# Antibody variants against an Embleya RelE/ParE family toxin

The starting design is an antibody Fv against a type II toxin-antitoxin RelE/ParE family toxin from Embleya. Its heavy chain surrounds a phenylalanine near the target's C-terminus, while CDR-L1 lies across the target's strands. All structures and binding effects here are model predictions, and experiments might show something different.

Target: MARYRVQFTDSAENNIAKLPATRQRQIKSAADSALGSDPYGNGSSSVRGNRDRRDVTLANAILTYEVSPNVVVVTVVQVVAPFG

Starting design: VH: EVQLVESGGGLVQPGGSLRLSCAASGFTLSSSVMNWVRQAPGKGLEWVGEILNIEGVITTHYAESVKGRFTISRDDSKNSLYLQMNSLKTEDTAVYYCARRTLRVINGQLRGSTFDPWGQGTTVTVSS VL: DIVMTQTPLSLSVTPGQPASISCKSSQSYESDFFERFINWVLQKPGQSPQRLIYELSKRASGVPDRFSGSGSGTDFTLKISRVEAEDVGVYYCMQTLFGTTFGQGTKLEIK

Backbone model:
């Protein structure tokens, strides 16, 4: 029901900034759509046993993010595109 | 048995060109992520570049030190990988290895990758 | 670009003694799944590189259990519980998540 606001740390922005502009838009759009709708879904997995720290593959990139349900925010902390 | 064999190394003058080959057996090269790695005399390993297929599109990536001078290609009918080296510099003197990058994918999620196997290497010497 | 920094660069060990090689990345691995892109490669004298440890801590086929890999975040370690003469060579850490990069290598010699 509630839609999460998706934001990126400076580190995650630096990860993305290395990619072509079209890839940057694809990754950010996919994150906003998928994580905004359901931060616990999309085939994501808990990181280090923490339900609110997750990773997921979206748009051929791997995103690590934190879920803050009390303020309805997702914070992407790292983005990896192993093949661009 | 999975195997990679490089060839085509030799002595070349600065500014010259050379083409290296890597013959694969025991697996289909076109469905794999293939890499070139080099090692200058007495130095460590340096990644040179890769070639892979992303959704039907052949994609290559290169180390900044070789970008614009080196081209990776493959011939699917010969199950072979190539490295075309142009505008060679003395700094390009190295043993050149090809290697396959193997991915571990679980439920559509990438969970690891490694280089296996490695070839035996072919030596390129760039000297005036 | 991510930098992998190994210490020490050279190591001389008496047979039977332990050895430890450190690899520090310039970027933190924020997921334990990402840490599985850390590998160790061994190059024995006169040979091509060969896979030693993959997915952070898994031993390649034929690698004895005296070799172990571990780490998290920015700090990764290869340990040899008891060094043997056949272990001589150069050990490289390698990451395959942010492109592909190698550490500088650590030369292991028998004292």
């Amino acid at each position: 029901m509630a839609r999460y606001r998706v934001q990126f740390t400076d580190s995650a922005e630096n990860n993305i900034a290395k990619l072509p502009a079209t890839r940057q838009r694809q990754i950010k759009s996919a994150a906003d759509s998928a994580l905004g709708s359901d931060p616990y879904g999309n085939g994501s997995s808990s990181v280090r046993g923490n339900r609110d720290r997750r990773d997921v593959t979206l748009a051929n990139a791997i995103l690590t993010y934190e879920v803050s349900p009390n303020v309805v925010v997702v914070t992407v902390v790292q983005v990896v595109a192993p093949f661009g | 048995e999975v195997q990679l064999v490089e060839s085509g190394g030799g002595l070349v003058q600065p500014g010259g060109s050379l083409r290296l080959s890597c013959a694969a057996s025991g697996f289909t090269l076109s469905s794999s992520v293939m890499n070139w790695v080099r090692q200058a005399p007495g130095k460590g390993l340096e990644w040179v570049g890769e070639i892979l297929n992303i959704e039907g599109v052949i994609t290559t990536h290169y180390a900044e030190s070789v970008k614009g001078r080196f081209t990776i290609s493959r011939d699917d009918s010969k199950n072979s990988l190539y490295l075309q080296m142009n505008s060679l510099k003395t700094e390009d003197t190295a043993v050149y290895y090809c290697a396959r990058r193997t991915l571990r994918v679980i439920n559509g999620q990438l969970r690891g990758s490694t280089f296996d196997p490695w070839g035996q290497g072919t030596t390129v010497t760039v000297s005036s | 670009d991510i930098v992998m920094t190994q210490t020490p660069l050279s190591l001389s060990v008496t047979p039977g003694q332990p050895a430890s090689i450190s690899c520090k990345s310039s970027q933190s691995y924020e997921s334990d799944f990402f840490e599985r892109f850390i590998n160790w490669v061994l190059q024995k004298p006169g040979q091509s590189p060969q896979r030693l440890i993959y997915e952070l801590s898994k031993r390649a086929s034929g690698v004895p259990d005296r070799f172990s890999g571990s780490g998290s975040g920015t700090d990764f370690t290869l340990k040899i519980s008891r060094v043997e003469a056949e272990d001589v060579g150069v050990y490289y850490c390698m990451q395959t998540l942010f492109g592909t990069t190698f550490g500088q290598g650590t030369k292991l010699e028998i004292k």

Binder residues carry H: (heavy) or L: (light), and unprefixed residues belong to the target. Numbering is sequential along each chain.

## L:F34D

What happens when aspartate replaces this CDR-L1 phenylalanine?

Result: L:F34D underperforms the start in silico and is dropped. The ring rests against Ile62, Thr64, Gln78 and Val80, whereas the variant cannot be placed reliably. A charge probably suits this largely nonpolar patch poorly.

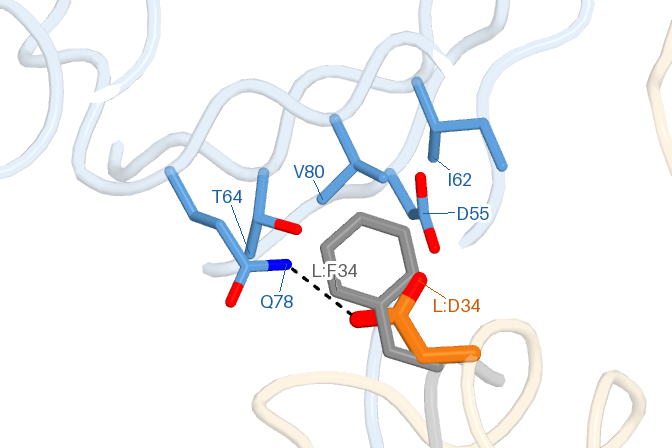
L:F34D near Ile62 and Val80, with the old side chain gray, the new one orange and target residues blue. The close-ups each come from a single predicted structure, whose polar contacts are dashed; a bond that most other predictions lack is treated as absent in the text.

## H:L103D and L:E30L

What if CDR-H3 gains a charge while CDR-L1 loses one?

Result: H:L103D with L:E30L is computed to be about neutral and is not kept. H:Asp103 still touches Phe83. L:Leu30 retains Val77 but loses the glutamate's other contacts, including its Arg53 salt bridge.

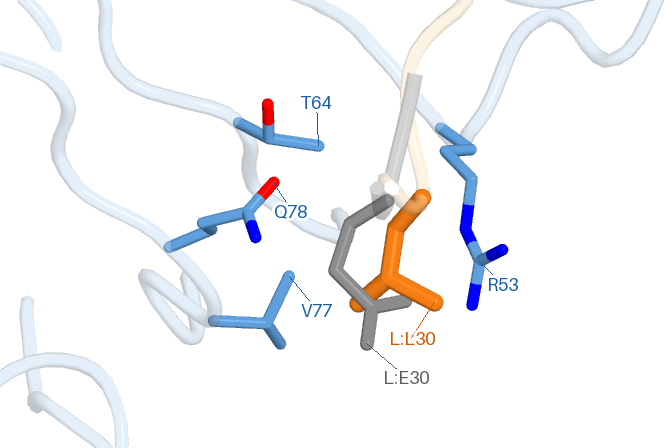
L:E30L with Arg53, Thr64, Val77 and Gln78.

## L:E30T

How does threonine fare at the same CDR-L1 position?

Result: L:E30T outperforms the start in silico and is carried forward. Threonine hydrogen-bonds to Gln78 and gives up the Arg53 salt bridge, while H:Leu110 gains contact with Phe83. A short polar group may fit here more easily than glutamate.

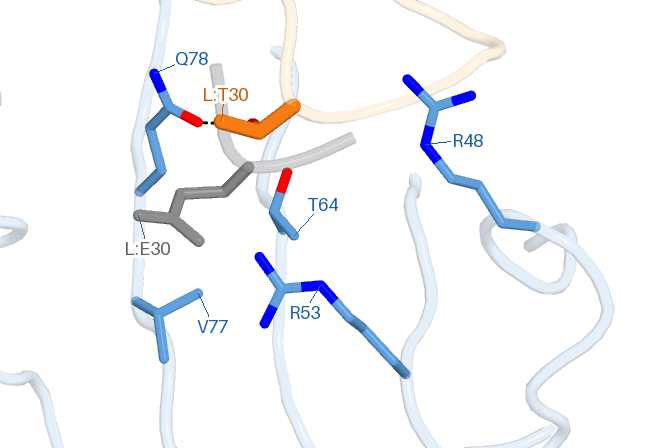
L:E30T with Arg53, Val77 and Gln78.

## H:L103M and H:R111N

What do methionine and asparagine do in CDR-H3?

Result: H:L103M with H:R111N roughly matches the best design so far in silico and is set aside. Methionine preserves the Phe83 contact. H:Arg111 only grazes Ser45 beforehand, so asparagine's lack of a lasting contact may cost little.

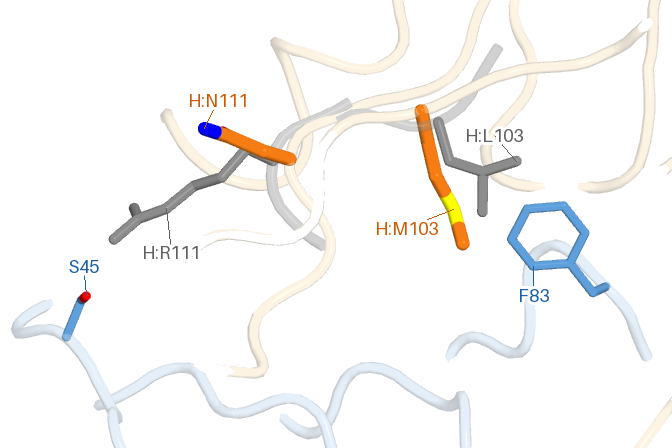
H:L103M and H:R111N with Ser45 and Phe83.

## L:F34P and L:L97E

What follows from proline in CDR-L1 and glutamate in CDR-L3?

Result: L:F34P with L:L97E is computed to be strongly unfavorable and is dropped. Both original side chains touch Val80, and the variant has no dependable docked position. Lost nonpolar coverage is a plausible cause, though neither mutation is isolated.

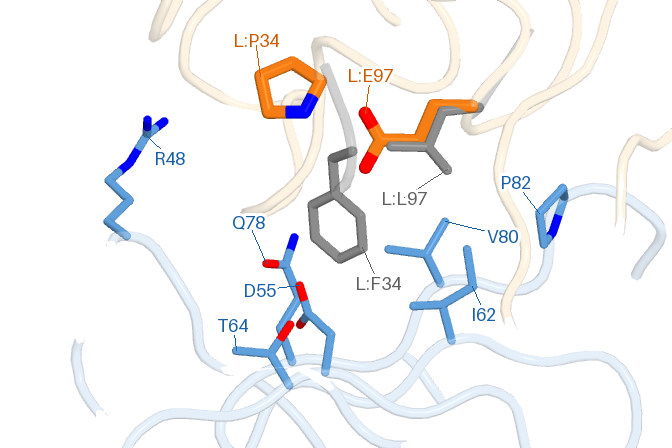
L:F34P and L:L97E overlaid on the earlier design's pose, near Ile62, Gln78 and Val80.

## H:R101V

Can valine stand in for this CDR-H3 arginine?

Result: H:R101V underperforms in silico, so arginine stays. Both residues touch Phe83, but H:Leu110 loses Ile62 and L:Thr30 loses its Gln78 hydrogen bond. The long side chain may help position the surrounding loops.

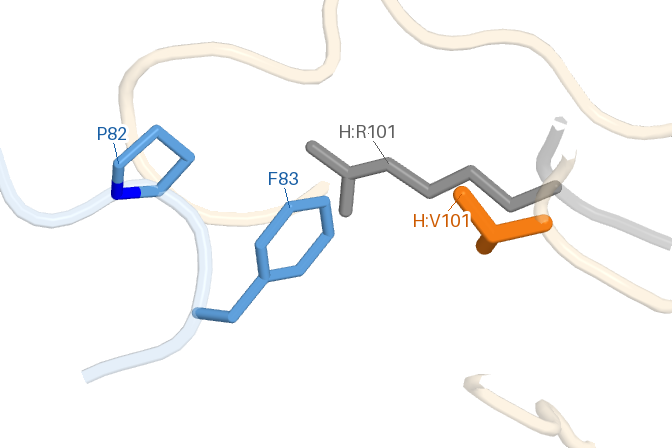
H:R101V with Pro82 and Phe83.

## H:Q109V

What if a CDR-H3 amide becomes nonpolar?

Result: H:Q109V is computed to be unfavorable and is dropped. Glutamine hydrogen-bonds to the backbone of Asn42 and Thr57 and lies against Gly43. Valine only brushes Thr57, suggesting that this exposed backbone favors a polar partner.

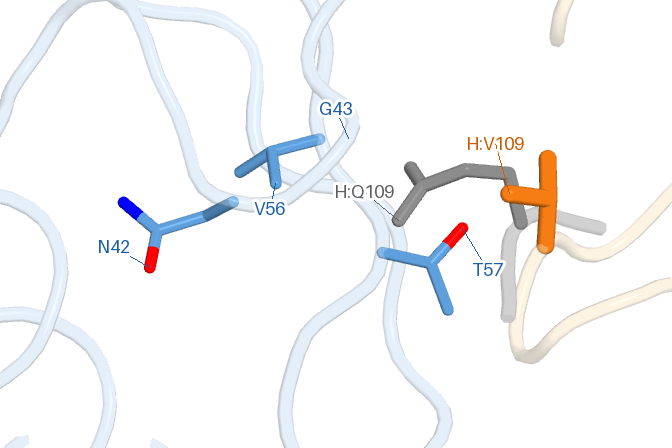
H:Q109V with Asn42, Gly43 and Thr57.

## L:E35T

How does threonine compare with this CDR-L1 glutamate?

Result: L:E35T underperforms in silico and is not kept. The salt bridge to Arg48 disappears with no stable contact replacing it, and L:Asp32 stops resting against that arginine. Lost charge pairing probably contributes.

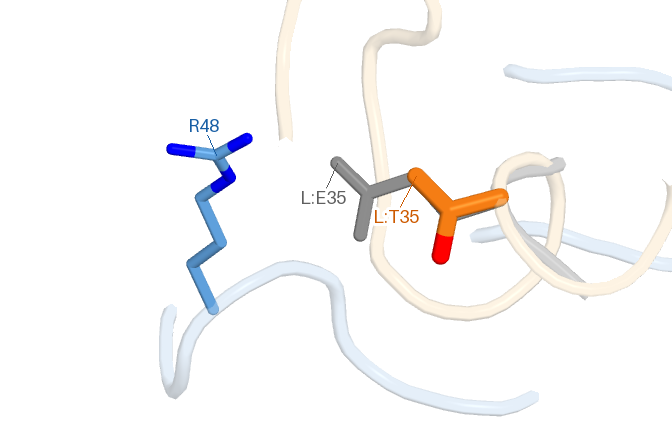
L:E35T with Arg48.

## L:S31Q

What does a longer polar side chain do here in CDR-L1?

Result: L:S31Q is computed to be unfavorable, so serine stays. Serine sits against Val47 and hydrogen-bonds to Asp55, whereas glutamine only skims Arg48 and Thr64. L:Phe34 also loses Ile62 and Val80, suggesting that extra length displaces the loop.

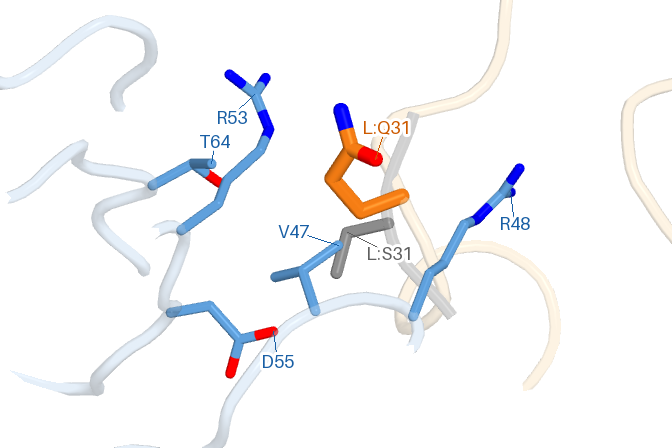
L:S31Q with Val47, Arg48, Asp55 and Thr64.

## H:Q109N and L:E35Y

How does a shorter CDR-H3 amide combine with a CDR-L1 tyrosine?

Result: H:Q109N with L:E35Y is computed to be about neutral and is set aside. Asparagine keeps the backbone hydrogen bonds to Asn42 and Thr57 and adds Gly43, while H:Arg111 pairs with Asp55. These gains may offset tyrosine's loss of the Arg48 salt bridge.

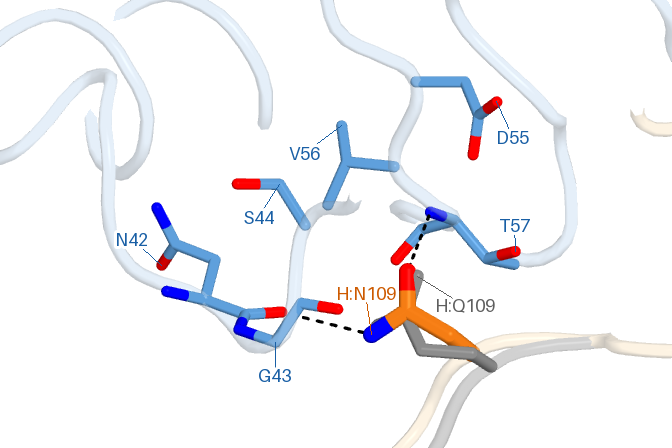
H:Q109N with Asn42, Gly43, Val56 and Thr57.

## H:L103P and H:L110F

What if two CDR-H3 leucines become proline and phenylalanine?

Result: H:L103P with H:L110F far outperforms the best design so far in silico, and both are carried forward. H:Phe110 keeps leucine's contacts with Thr57, Ile62 and Phe83 and also reaches Asn60 and Pro82. H:Pro103 stays against Phe83. In CDR-H2, H:Ile54 now meets Arg23 and Gly84, and H:Glu55 hydrogen-bonds to Gln26.

The aromatic ring may fill the space between the strands and the C-terminal loop, while proline may stiffen CDR-H3. This variant cannot separate their contributions.

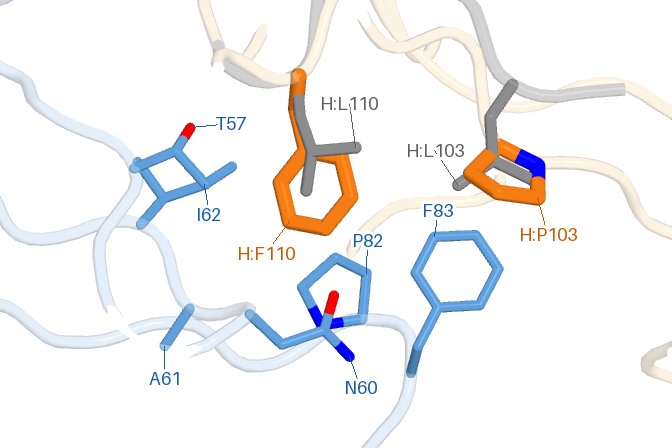
H:L103P and H:L110F with Thr57, Asn60, Ile62, Pro82 and Phe83.

## L:F33I

How does a branched side chain compare with this CDR-L1 ring?

Result: L:F33I is computed to be favorable and is carried forward. Isoleucine keeps the Asp55 contact and adds Ile62, probably extending nonpolar coverage of the patch shared by L:Phe34 and H:Phe110.

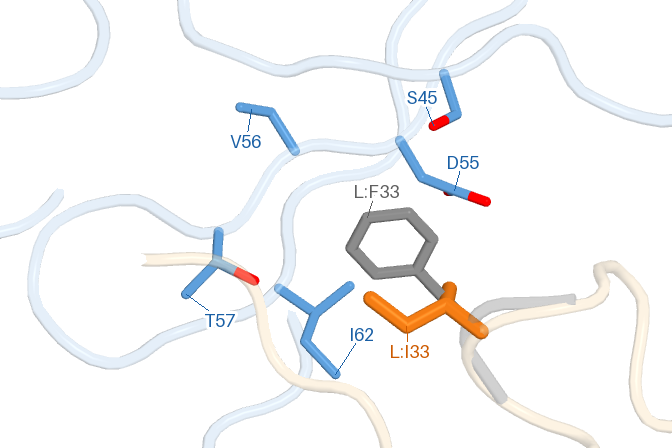
L:F33I with Asp55 and Ile62.

## H:E55L and H:P103L

What happens with leucine introduced in CDR-H2 and restored in CDR-H3?

Result: H:E55L with H:P103L underperforms in silico, and neither is kept. H:Leu55 loses glutamate's contacts with the helix residues Arg23 and Gln26, while H:Leu103 still touches Phe83. The missing Gln26 hydrogen bond, a looser CDR-H3 or both could be responsible.

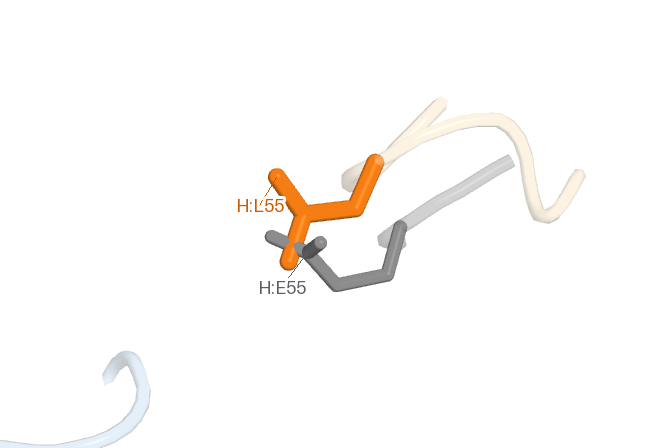
H:E55L with the old binder overlaid on the new pose and no target residue close enough to draw.

## H:S113R

What does arginine do in place of this CDR-H3 serine?

Result: H:S113R is computed to be strongly unfavorable and is dropped. Serine touches Phe83, whereas arginine hydrogen-bonds to the backbone of Ala81 and Pro82. H:Leu52 and H:Arg101 both lose Phe83, so the added bulk probably disrupts the pocket around that ring.

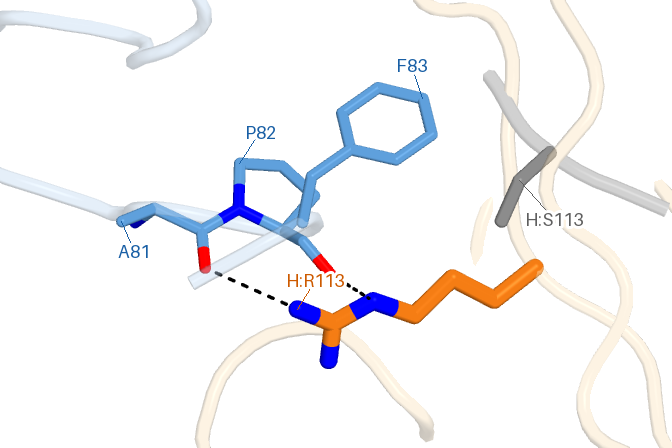
H:S113R with Ala81, Pro82 and Phe83.

## H:F110L and L:F34G

What if CDR-H3 and CDR-L1 each give up a ring?

Result: H:F110L with L:F34G greatly underperforms in silico and is discarded. H:Leu110 keeps the ring's contacts except Asn60, but L:Gly34 loses Ile62, Gln78 and Val80. The contacts point more toward glycine, although both mutations may contribute.

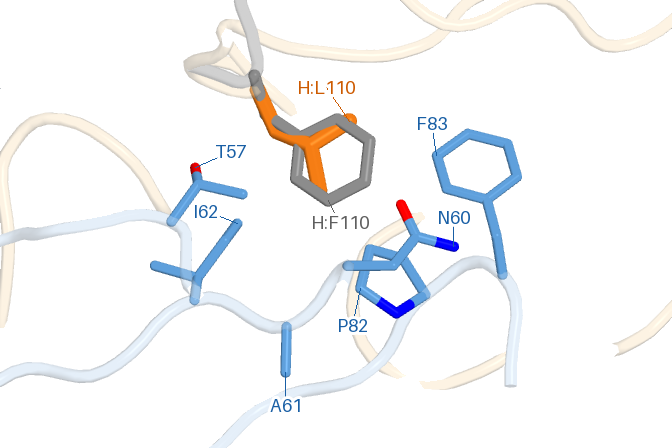
H:F110L with Thr57, Asn60, Ile62, Pro82 and Phe83.

## L:F34S

Can a small polar residue replace this CDR-L1 phenylalanine?

Result: L:F34S is computed to be unfavorable, so phenylalanine stays. Serine holds none of the ring's contacts with Ile62, Gln78 and Val80. Neighboring residues gain hydrogen bonds to Gln78 and Asp55, apparently too little to compensate.

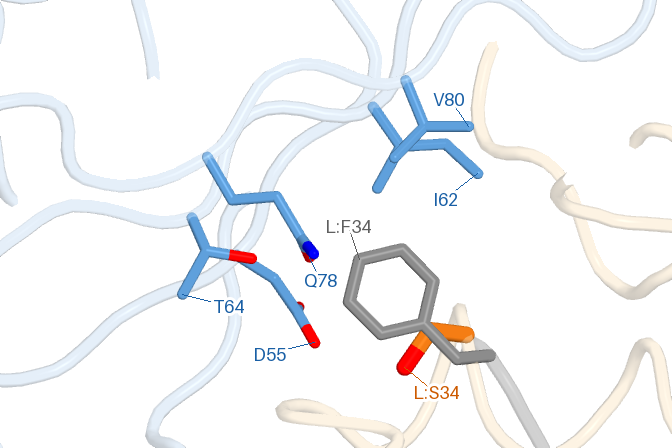
L:F34S with Ile62, Gln78 and Val80.

## L:L97D

How does aspartate fare in CDR-L3?

Result: L:L97D underperforms by a wide margin in silico and is dropped. Leucine rests against Val80, while aspartate only grazes Val80 and Pro82. Placing a charge beside these nonpolar residues is probably costly.

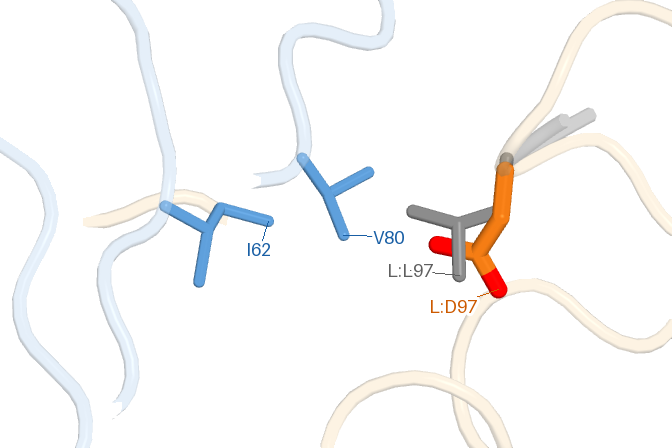
L:L97D with Ile62 and Val80.

## The design with H:L103P, H:L110F, L:E30T and L:F33I

The overall best design carries these four mutations. It far outperforms the start in silico, and its interface is predicted with confidence.

Final design: VH: EVQLVESGGGLVQPGGSLRLSCAASGFTLSSSVMNWVRQAPGKGLEWVGEILNIEGVITTHYAESVKGRFTISRDDSKNSLYLQMNSLKTEDTAVYYCARRTPRVINGQFRGSTFDPWGQGTTVTVSS VL: DIVMTQTPLSLSVTPGQPASISCKSSQSYTSDIFERFINWVLQKPGQSPQRLIYELSKRASGVPDRFSGSGSGTDFTLKISRVEAEDVGVYYCMQTLFGTTFGQGTKLEIK

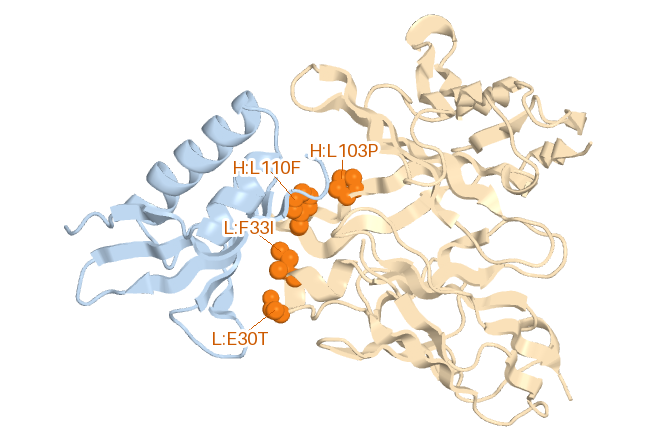
The final complex, with the target pale blue, the binder pale orange and side chains that differ from the start as orange spheres.

## What this target wants from a binder

The predictions favor nonpolar coverage of Ile62, Val80, Pro82 and Phe83. That means an aromatic L:Phe34, aliphatic L:Ile33 and L:Leu97, and H:Phe110 together with H:Pro103. Around Phe83, they prefer the long H:Arg101 and the small H:Ser113.

At the polar edges, they favor short hydroxyl side chains at L:30 and L:31, an amide at H:109 facing the target's backbone, and glutamate at L:35 facing Arg48. H:Glu55 beside Gln26 may also help, though it is never changed alone.

The changes to avoid, according to the predictions, are acidic residues at L:34 or L:97, a small residue at L:34, and added bulk at L:31 or H:113.